Side-chain edits in a minibinder against a phosphohistidine phosphatase

A phenylalanine marks the site studied here on a phosphohistidine phosphatase from Gammaproteobacteria, standing beside a stretch of leucines flanked by aspartates. All structures and outcomes below were computed, and none rests on a binding measurement.

Target sequence: MKRLTLIRHAKSSWNYPELTDFERPLNGRGRRDAPAMALRIARALGMPDVWVSSPASRAITTARLFTEALAVPATDLLLNPDIYDADIEQLLDVLAPLPARAHRVWLFGHNPGLSELSQWLSPGAPTHLPTCAAVGFDLPIESWSALKPGIGRLVAHLYPKQASE

Starting binder, 65 residues: MRARLERYLRIYAIVAGLDEEVVERILEGRYDEEAVARELRKLSPLTRDHLARVLAEHGIRVRLR

A model of the two together, with the target as the first chain:
Amino acid sequence: MKRLTLIRHAKSSWNYPELTDFERPLNGRGRRDAPAMALRIARALGMPDVWVSSPASRAITTARLFTEALAVPATDLLLNPDIYDADIEQLLDVLAPLPARAHRVWLFGHNPGLSELSQWLSPGAPTHLPTCAAVGFDLPIESWSALKPGIGRLVAHLYPKQASE
Amino acid sequence: MRARLERYLRIYAIVAGLDEEVVERILEGRYDEEAVARELRKLSPLTRDHLARVLAEHGIRVRLR
């Protein structure tokens, strides 16, 4: 049994037109939401064995704020460039080579790829993930290469503010 | 084949500060194995292992310690 948590990066800023999309930073709300969401996600889904992130500024910054909030120093964050602008097949290729000992994986990425993968894993999953949202799936697999359509059981869907208020 | 490696190296240069001269030598097929290993050590262990696998797929073997 494995668990995959898909996390969309926190809210980003559009106030820096000179920066590329890759470099676009988090805004103030995103920086506040990430630590709060890290705590909620860890409580609901358990701490991950492996952290995987897109290297885009908004995704890696979200992941780093998560590690800080959870007081997990020296966290080895796998930066995989294939997550940036990934479709379902590319995301499956990111997951497939993860070691069998990785039982809980958190993956930080982008829409629409994360929303599409969520639906692919479990048709009842949300059709859209807000910024800093997480969806967790229980997966009856022994290898990350064994993912197939509909194999996931959605066990959590968490997102900032709108769900709590 | 080589486009994916170039994308990886350019991105890691941005996020981890890989030496641009070493990156260019890798892409030109003219690399010093020790210099490449030194640059890979700028990455966290999982990221370093991942890039090492991508390099191996392109015939570039680097011994990491």
């Amino acid at each position: 049994m494995k668990r995959l948590t898909l996390i969309r990066h926190a809210k980003s800023s559009w106030n820096y037109p000179e920066l590329t999309d890759f470099e676009r930073p988090l805004n103030g709300r995103g920086r506040r939401d990430a630590p709060a969401m890290a705590l909620r996600i860890a409580r609901a889904l358990g701490m991950p064995d492996v952290w995987v992130s897109s290297p885009a500024s908004r995704a890696i910054t979200t992941a780093r704020l998560f590690t800080e909030a959870l007081a997990v120093p020296a966290t080895d964050l796998l930066l995989n460039p294939d997550i940036y602008d990934a479709d379902i097949e590319q995301l499956l290729d990111v997951l497939a080579p993860l070691p069998a000992r990785a039982h809980r994986v958190w993956l930080f990425g982008h829409n629409p790829g994360l929303s599409e993968l969520s639906q692919w894993l479990s048709p009842g999953a949300p059709t859209h993930l807000p910024t800093c949202a997480a969806v967790g799936f229980d997966l009856p697999i022994e290898s990350w290469s064994a993912l197939k359509p509909g194999i996931g059981r959605l066990v959590a869907h968490l997102y900032p503010k709108q769900a709590s208020e | 084949m080589r486009a994916r490696l170039e994308r990886y190296l350019r991105i890691y240069a941005i996020v981890a500060g890989l030496d641009e001269e070493v990156v260019e030598r890798i892409l030109e097929g003219r690399y010093d194995e020790e210099a490449v290993a030194r640059e890979l050590r700028k990455l966290s262990p999982l990221t370093r292992d991942h890039l090492a696998r991508v390099l191996a797929e392109h015939g570039i073997r680097v011994r990491l310690r």

In the starting model, binder helix 1 laid Ile11, Ile14 and Val15 against target Phe22, while its Arg4 and Arg7 formed salt bridges with target Asp82. Binder helix 4 and the preceding loop ran along target residues Asp76 to Asn80. Every edit was made in the binder, and each trial was built on and compared with the best design so far, called the working design.

Trial 1. Ala16→Glu changed a helix 1 residue that had no steady target contact. The edit seemed to help predicted binding greatly and was carried forward. The glutamate formed a salt bridge with target Arg64 and packed on target Leu79, as binder Tyr12 and Val15 now did too. Its length probably let it cover the leucine while reaching the positive charge.

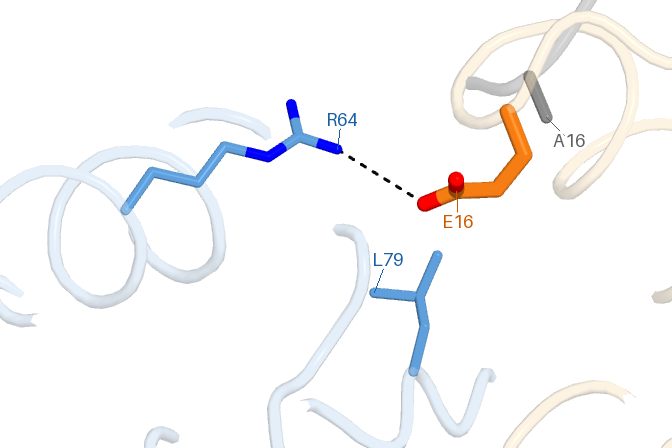
Ala16→Glu beside target Arg64 and Leu79, with the old side chain gray, the new one orange and target residues blue. In every panel, a dashed line is a polar contact in that particular model; some don't hold up in repeat predictions, and the text doesn't count them.

Trial 2. Arg4→Leu, Arg7→Glu, Tyr12→Met and Leu46→Gln were combined. Both arginines had paired with target Asp82, Tyr12 had hydrogen-bonded to the backbone of target Leu79, and Leu46 had rested on target Leu78. Modelling suggested much poorer binding. The binder adopted a different pose, with Leu4 on target Tyr16 and Pro25, Glu7 paired with target Arg31, and Gln46 on target Pro81. Losing the Asp82 salt bridges may have unseated it, though no edit was isolated.

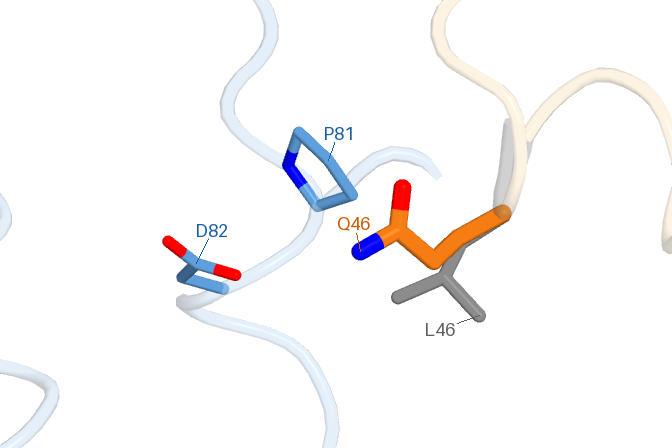
Leu46→Gln near target Pro81 and Asp82, with the old binder laid onto the new pose.

Trial 3. Tyr8→Phe, Val15→Ala, Arg25→Ala and His50→Tyr were made together. Tyr8 had hydrogen-bonded to target Asn80 and Asp82, Val15 had touched target Leu79, and His50 had hydrogen-bonded to target Asn80; Arg25 had no steady contact. Set against the working design, the variant was predicted to be a far weaker binder. Tyr50 reached target Asp82 and Pro97, but the hydrogen bonds to Asn80 vanished and Ala15 only grazed Leu79. These losses may jointly have outweighed the gains.

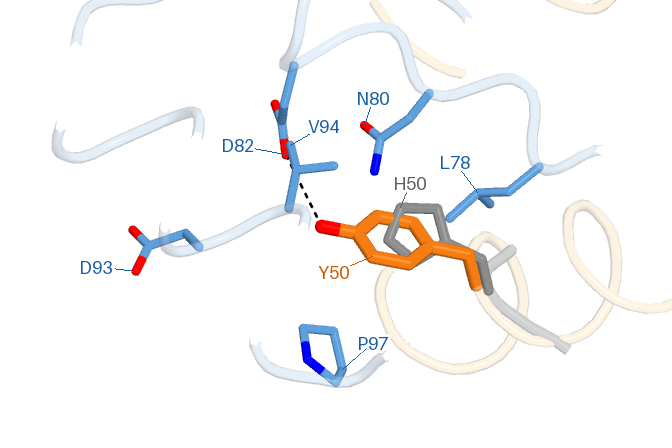
His50→Tyr among target Leu78, Asn80, Asp82 and Pro97.

Trial 4. Arg53→Lys altered a helix 4 residue that just brushed target Pro97. The computed verdict was an essentially equivalent binder, and Arg53 was retained. Lysine made the same marginal contact, so exchanging positive side chains at this rim probably mattered little.

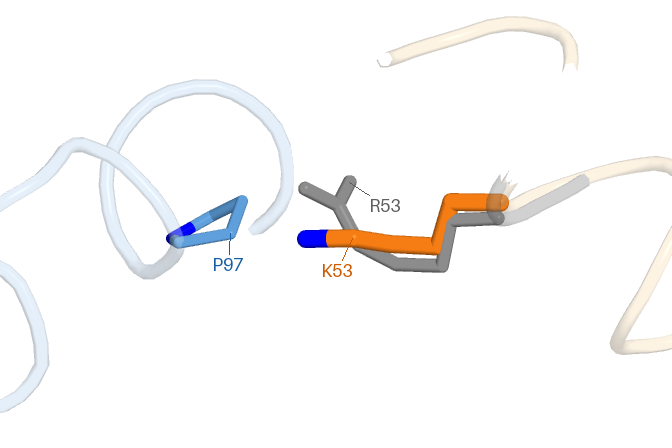
Arg53→Lys beside target Pro97.

Trial 5. Thr47→Phe replaced a helix 4 residue that hydrogen-bonded to the backbone of target Leu77 and Leu79. Relative to the working design, it sharply weakened the predicted association. No reliable pose emerged. Phenylalanine lacks a hydroxyl and was probably too bulky to sit so near the target backbone.

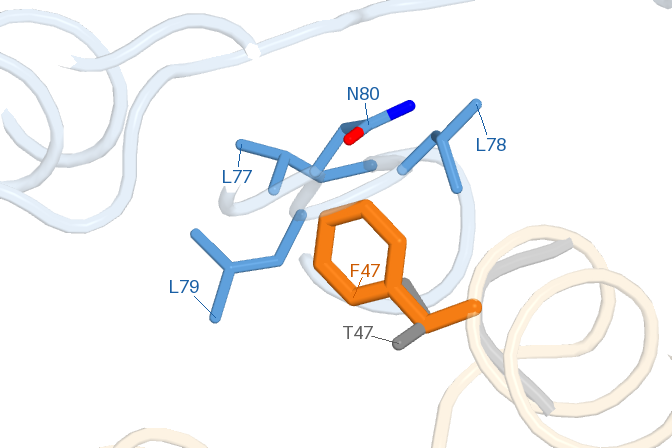
Thr47→Phe by target Leu77 to Asn80, with the variant laid onto the earlier design's pose.

Trial 6. Ile14→Arg changed a helix 1 residue that by then had no steady target contact. It appeared to help binding in the prediction and joined the working design. The arginine packed on target Phe22 and formed a salt bridge with target Glu23, while binder Arg7 gained contact with target Pro81. A long side chain with a positive tip plausibly suited an aromatic ring next to an acid.

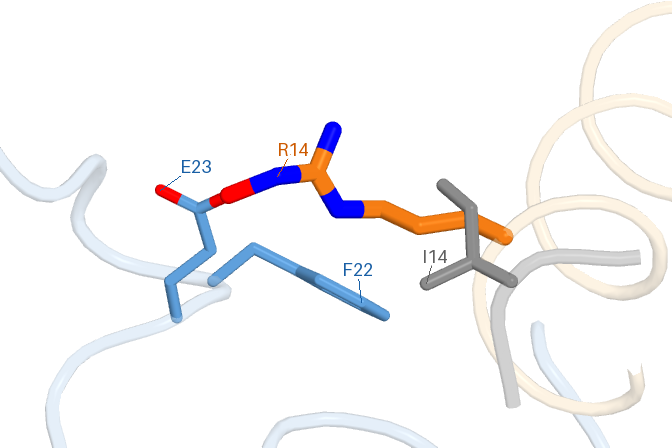
Ile14→Arg beside target Phe22 and Glu23.

Trial 7. Glu16→Met replaced a residue that lay against target Leu79. The calculation pointed to much poorer binding. Methionine still touched Leu79, so packing did not explain the drop. Loss of the negative charge near target Arg64 was a likely cause, although that salt bridge did not appear in every model containing Glu16.

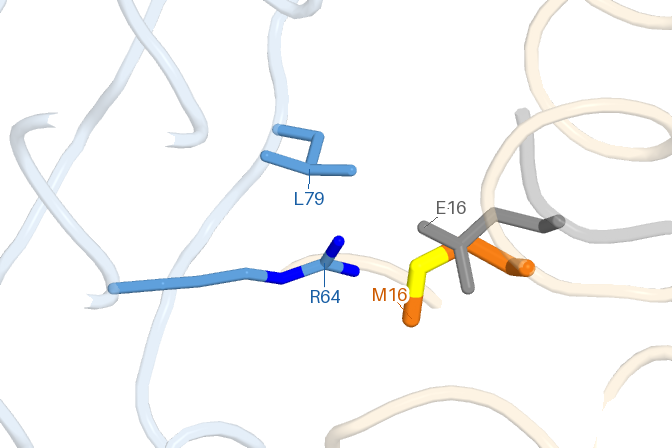
Glu16→Met beside target Arg64 and Leu79.

Trial 8. Leu46→Gln was tested alone. This helix 4 leucine had packed on target Val50, Asp76 and Leu78, and its backbone had hydrogen-bonded to Asp76. The variant was modelled as a weaker binder than the working design. Glutamine lost Val50 and the hydrogen bond, and binder Arg7 left target Pro81. The amide probably covered the nonpolar Val50 and Leu78 patch less well.

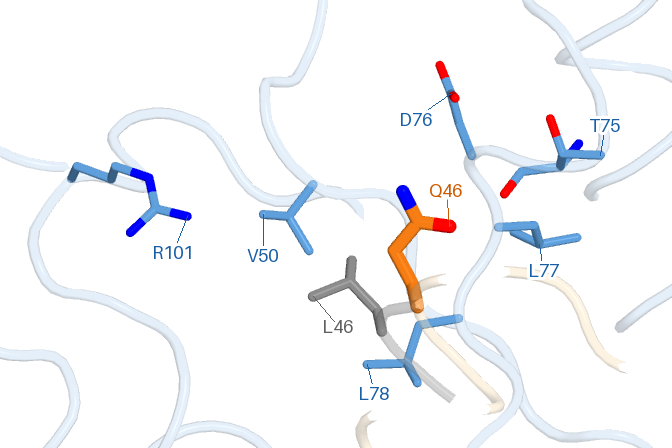
Leu46→Gln near target Val50, Asp76 and Leu78.

Trial 9. Arg14→Trp replaced the residue that lay on target Phe22 and paired with target Glu23. The predicted verdict was an impaired binder. Tryptophan touched both residues but made no salt bridge, and binder Arg7 lost contact with target Pro81. The large, mostly nonpolar ring may have been a poor neighbour for the glutamate.

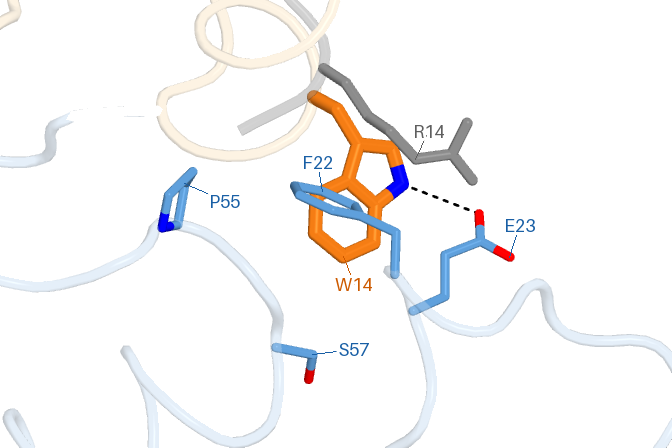
Arg14→Trp beside target Phe22 and Glu23.

Trial 10. Ile11→Phe, Arg14→Ile, Ser44→Met and Thr47→Trp were combined. Ile11 had packed on target Phe22, Pro55 and Pro81, and Arg14 had engaged target Phe22 and Glu23. Ser44 and Thr47 had hydrogen-bonded along target Asp76 to Leu79. Together the edits greatly weakened the computed association. The binder had no dependable placement, perhaps because added bulk and lost hydroxyls disrupted both helices' contacts; individual contributions could not be separated.

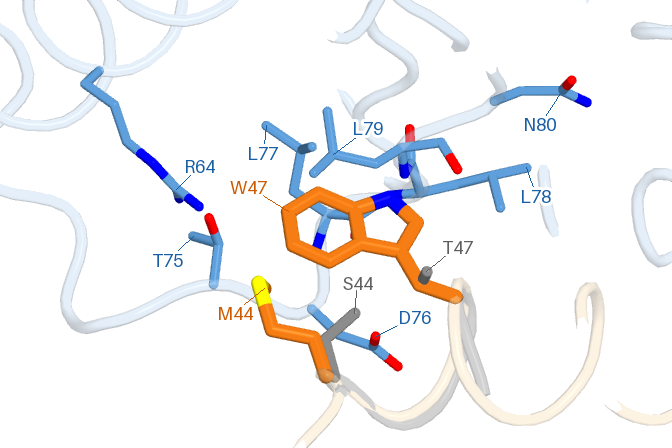
Thr47→Trp and Ser44→Met near target Asp76 to Leu79, with the variant laid onto the earlier design's pose.

Trial 11. Tyr8→Phe, on its own, removed the helix 1 hydroxyl that hydrogen-bonded to target Asn80 and Asp82. The edit seemed to hurt predicted binding. The ring still packed on target Pro81 and Asp82, but both hydrogen bonds were gone, suggesting that a wholly nonpolar ring suited this polar spot less well.

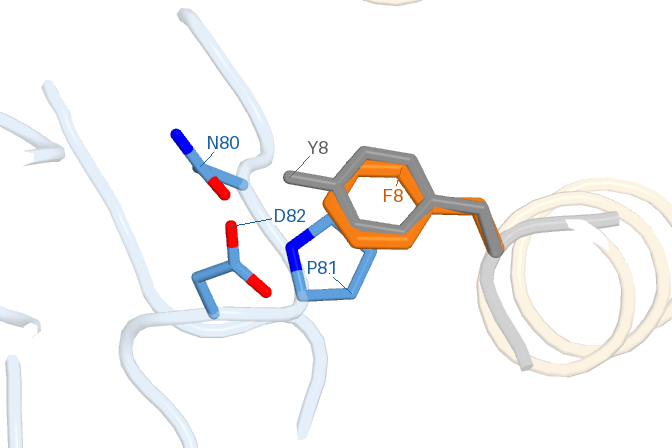
Tyr8→Phe beside target Asn80, Pro81 and Asp82.

Trial 12. Ile11→Trp enlarged the helix 1 residue nestled among target Phe22, Pro55 and Pro81. Modelling suggested far poorer binding. No trustworthy pose was found, probably because this hydrophobic hollow had room for isoleucine but not for an indole ring.

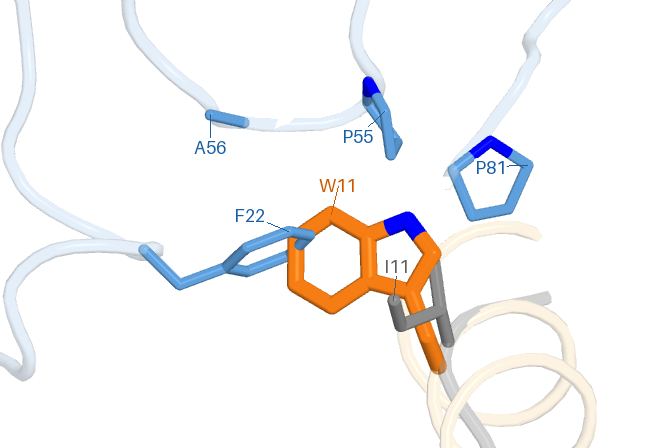
Ile11→Trp among target Phe22, Pro55 and Pro81, with the variant laid onto the earlier design's pose.

Trial 13. Arg2→Ser, Tyr8→His, Ser44→Gly and Leu46→Arg were made together. Arg2 had no steady contact, Tyr8 had hydrogen-bonded to target Asn80 and Asp82, Ser44 had done so to target Asp76 and Leu77, and Leu46 had covered target Val50, Asp76 and Leu78. Set against the working design, the variant was predicted to be a stronger binder, and all four edits were kept. His8 packed on target Pro81, Gly44 skimmed target Thr75, and Arg46 still covered Val50 and Leu78. Hydrogen bonds were lost, so the contacts did not explain the gain. A positive charge near target Asp49 and Asp76 may have helped, but no edit could be credited alone.

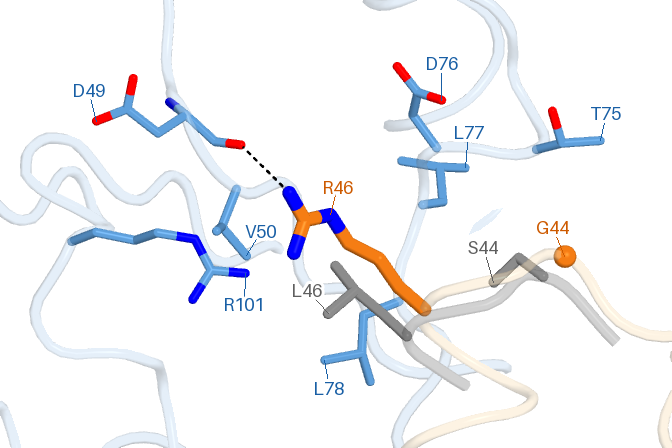
Leu46→Arg and Ser44→Gly near target Asp49, Val50, Thr75, Asp76 and Leu78.

Trial 14. Arg4→Gln, Arg14→Ser, Pro45→Gln and Arg46→Asp were combined. The three arginines had engaged, respectively, target Asp82, target Phe22 and Glu23, and target Val50 and Leu78; Pro45 had brushed target Thr75. The computed verdict was an impaired binder. Gln4 kept a hydrogen bond to Asp82, but Ser14 made no steady contact and Asp46 lost Val50. Reduced packing and less positive charge facing an acidic surface may both have contributed.

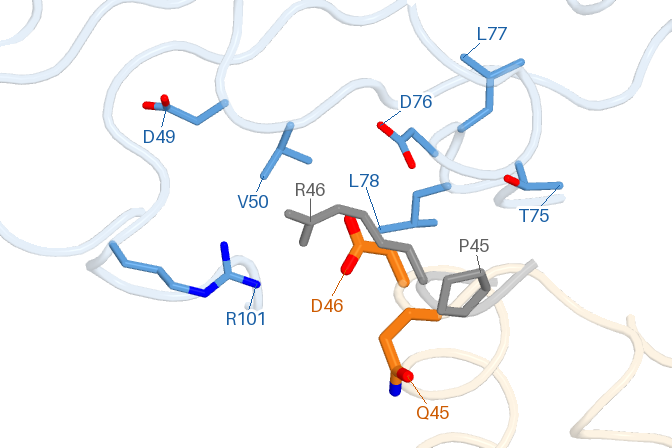
Arg46→Asp and Pro45→Gln near target Val50, Thr75, Asp76 and Leu78.

Trial 15. Arg14→His again changed the partner of target Phe22 and Glu23. Relative to the working design, it left the predicted association about the same, and Arg14 stayed. Histidine packed on both residues without a salt bridge. That bridge was therefore apparently dispensable when a compact polar ring took its place.

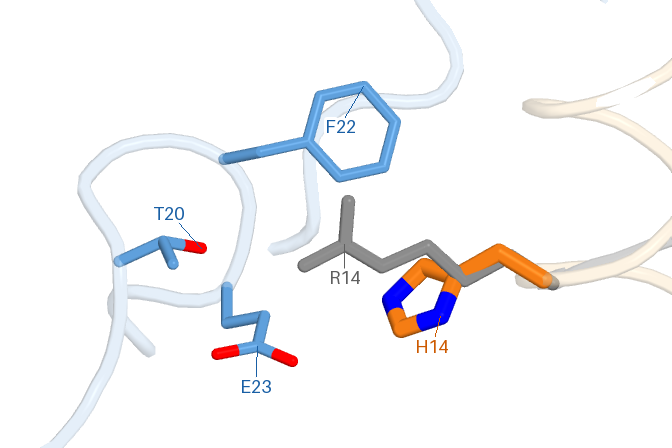
Arg14→His beside target Thr20, Phe22 and Glu23.

Trial 16. Arg7→Ile replaced a helix 1 residue that formed a salt bridge with target Asp82. The edit appeared to hurt modelled binding severely. The binder could not be placed with confidence, suggesting that this charge pair was an anchor for which binder Arg4 alone could not compensate.

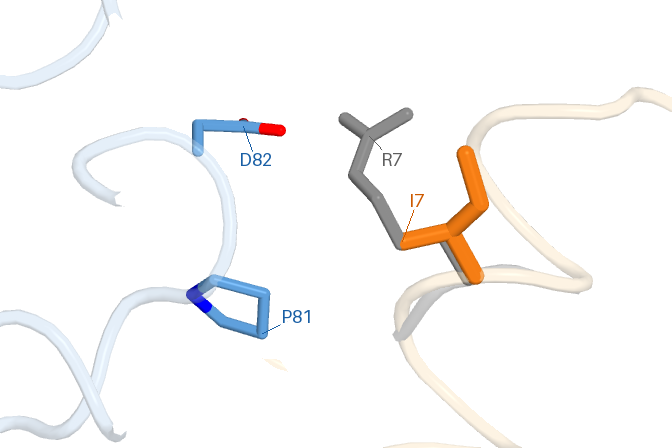
Arg7→Ile near target Pro81 and Asp82, with the variant laid onto the earlier design's pose.

Trial 17. Arg4→Glu, Arg7→Lys, His8→Lys and Arg46→Glu were made together. Arg4 and Arg7 had paired with target Asp82, His8 had rested on target Pro81, and Arg46 had covered target Val50 and Leu78. The calculation indicated much poorer binding. No convincing pose remained. Repulsion between the new glutamates and the target's aspartates was plausible, though the lysines could also have contributed.

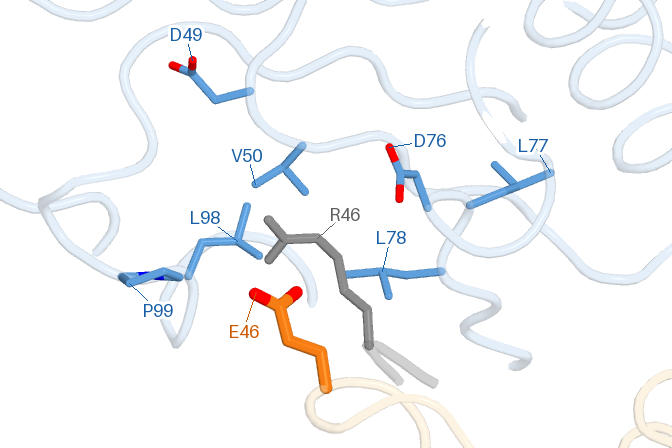
Arg46→Glu near target Asp49, Val50, Asp76 and Leu78.

Trial 18. Thr47→Asp replaced the residue that hydrogen-bonded to the backbone of target Leu77 and Leu79. The variant was predicted to be a far weaker binder than the working design. It had no reliable pose. Aspartate is close to threonine in size but normally cannot donate a hydrogen bond, so the hydroxyl, also absent in the aromatic variants, was probably what this position needed.

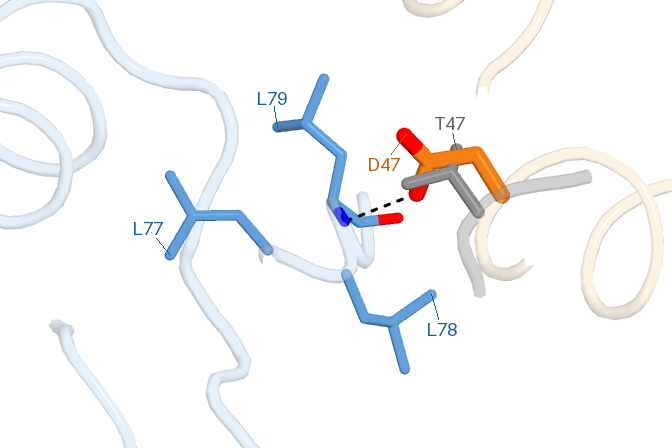
Thr47→Asp by target Leu77, Leu78 and Leu79.

Trial 19. Glu16→Asp shortened the residue that paired with target Arg64 and packed on target Leu79. The predicted verdict was an impaired binder. Aspartate lost the salt bridge and only grazed Leu79, implying that reach mattered as well as charge.

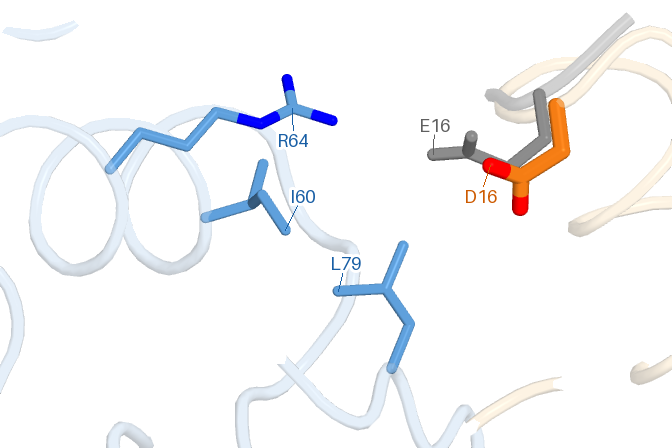
Glu16→Asp near target Ile60, Arg64 and Leu79.

The best design overall came from trial 13 and carried Arg2→Ser, Tyr8→His, Ile14→Arg, Ala16→Glu, Ser44→Gly and Leu46→Arg. It was predicted to bind far better than the starting design, through a confidently modelled interface.

Final binder: MSARLERHLRIYARVEGLDEEVVERILEGRYDEEAVARELRKLGPRTRDHLARVLAEHGIRVRLR

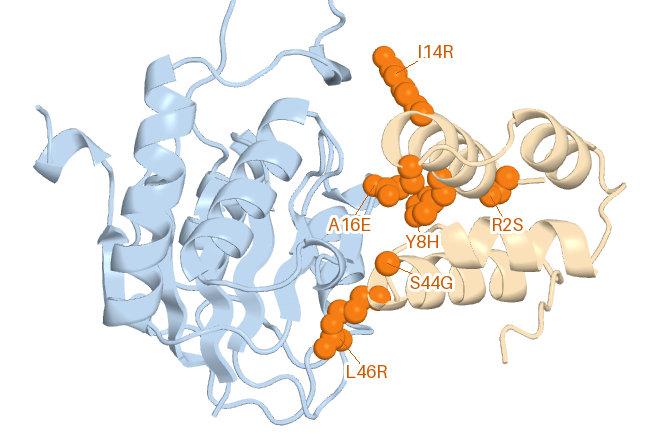
The whole final complex, with the target pale blue, the binder pale orange and side chains that differ from the start as orange spheres.

The predictions favored a binder that paired close nonpolar packing with well-placed polar groups. On binder helix 1, they favored Arg7, accompanied by Arg4, facing target Asp82; Ile11 among target Phe22, Pro55 and Pro81; and Glu16 reaching across target Leu79 to Arg64. Position 14 did best with arginine or histidine against target Phe22 and Glu23. Position 8 accepted a ring with a polar group, either tyrosine or, among other edits, histidine. On binder helix 4, they favored the Thr47 hydroxyl against the backbone of target Leu77 and Leu79, and leucine or arginine at position 46 over target Val50 and Leu78, the arginine tested only in combination. Binder Tyr12, Val15 and His50 completed the interface but were never varied alone.

The predictions disfavored isoleucine at binder position 7, phenylalanine at 8, tryptophan at 11 or 14, a shorter or uncharged side chain at 16, glutamine at 46, and bulk or negative charge at 47. Acids at positions 4, 7 and 46 also appeared unsuitable, although that evidence came only from combined edits.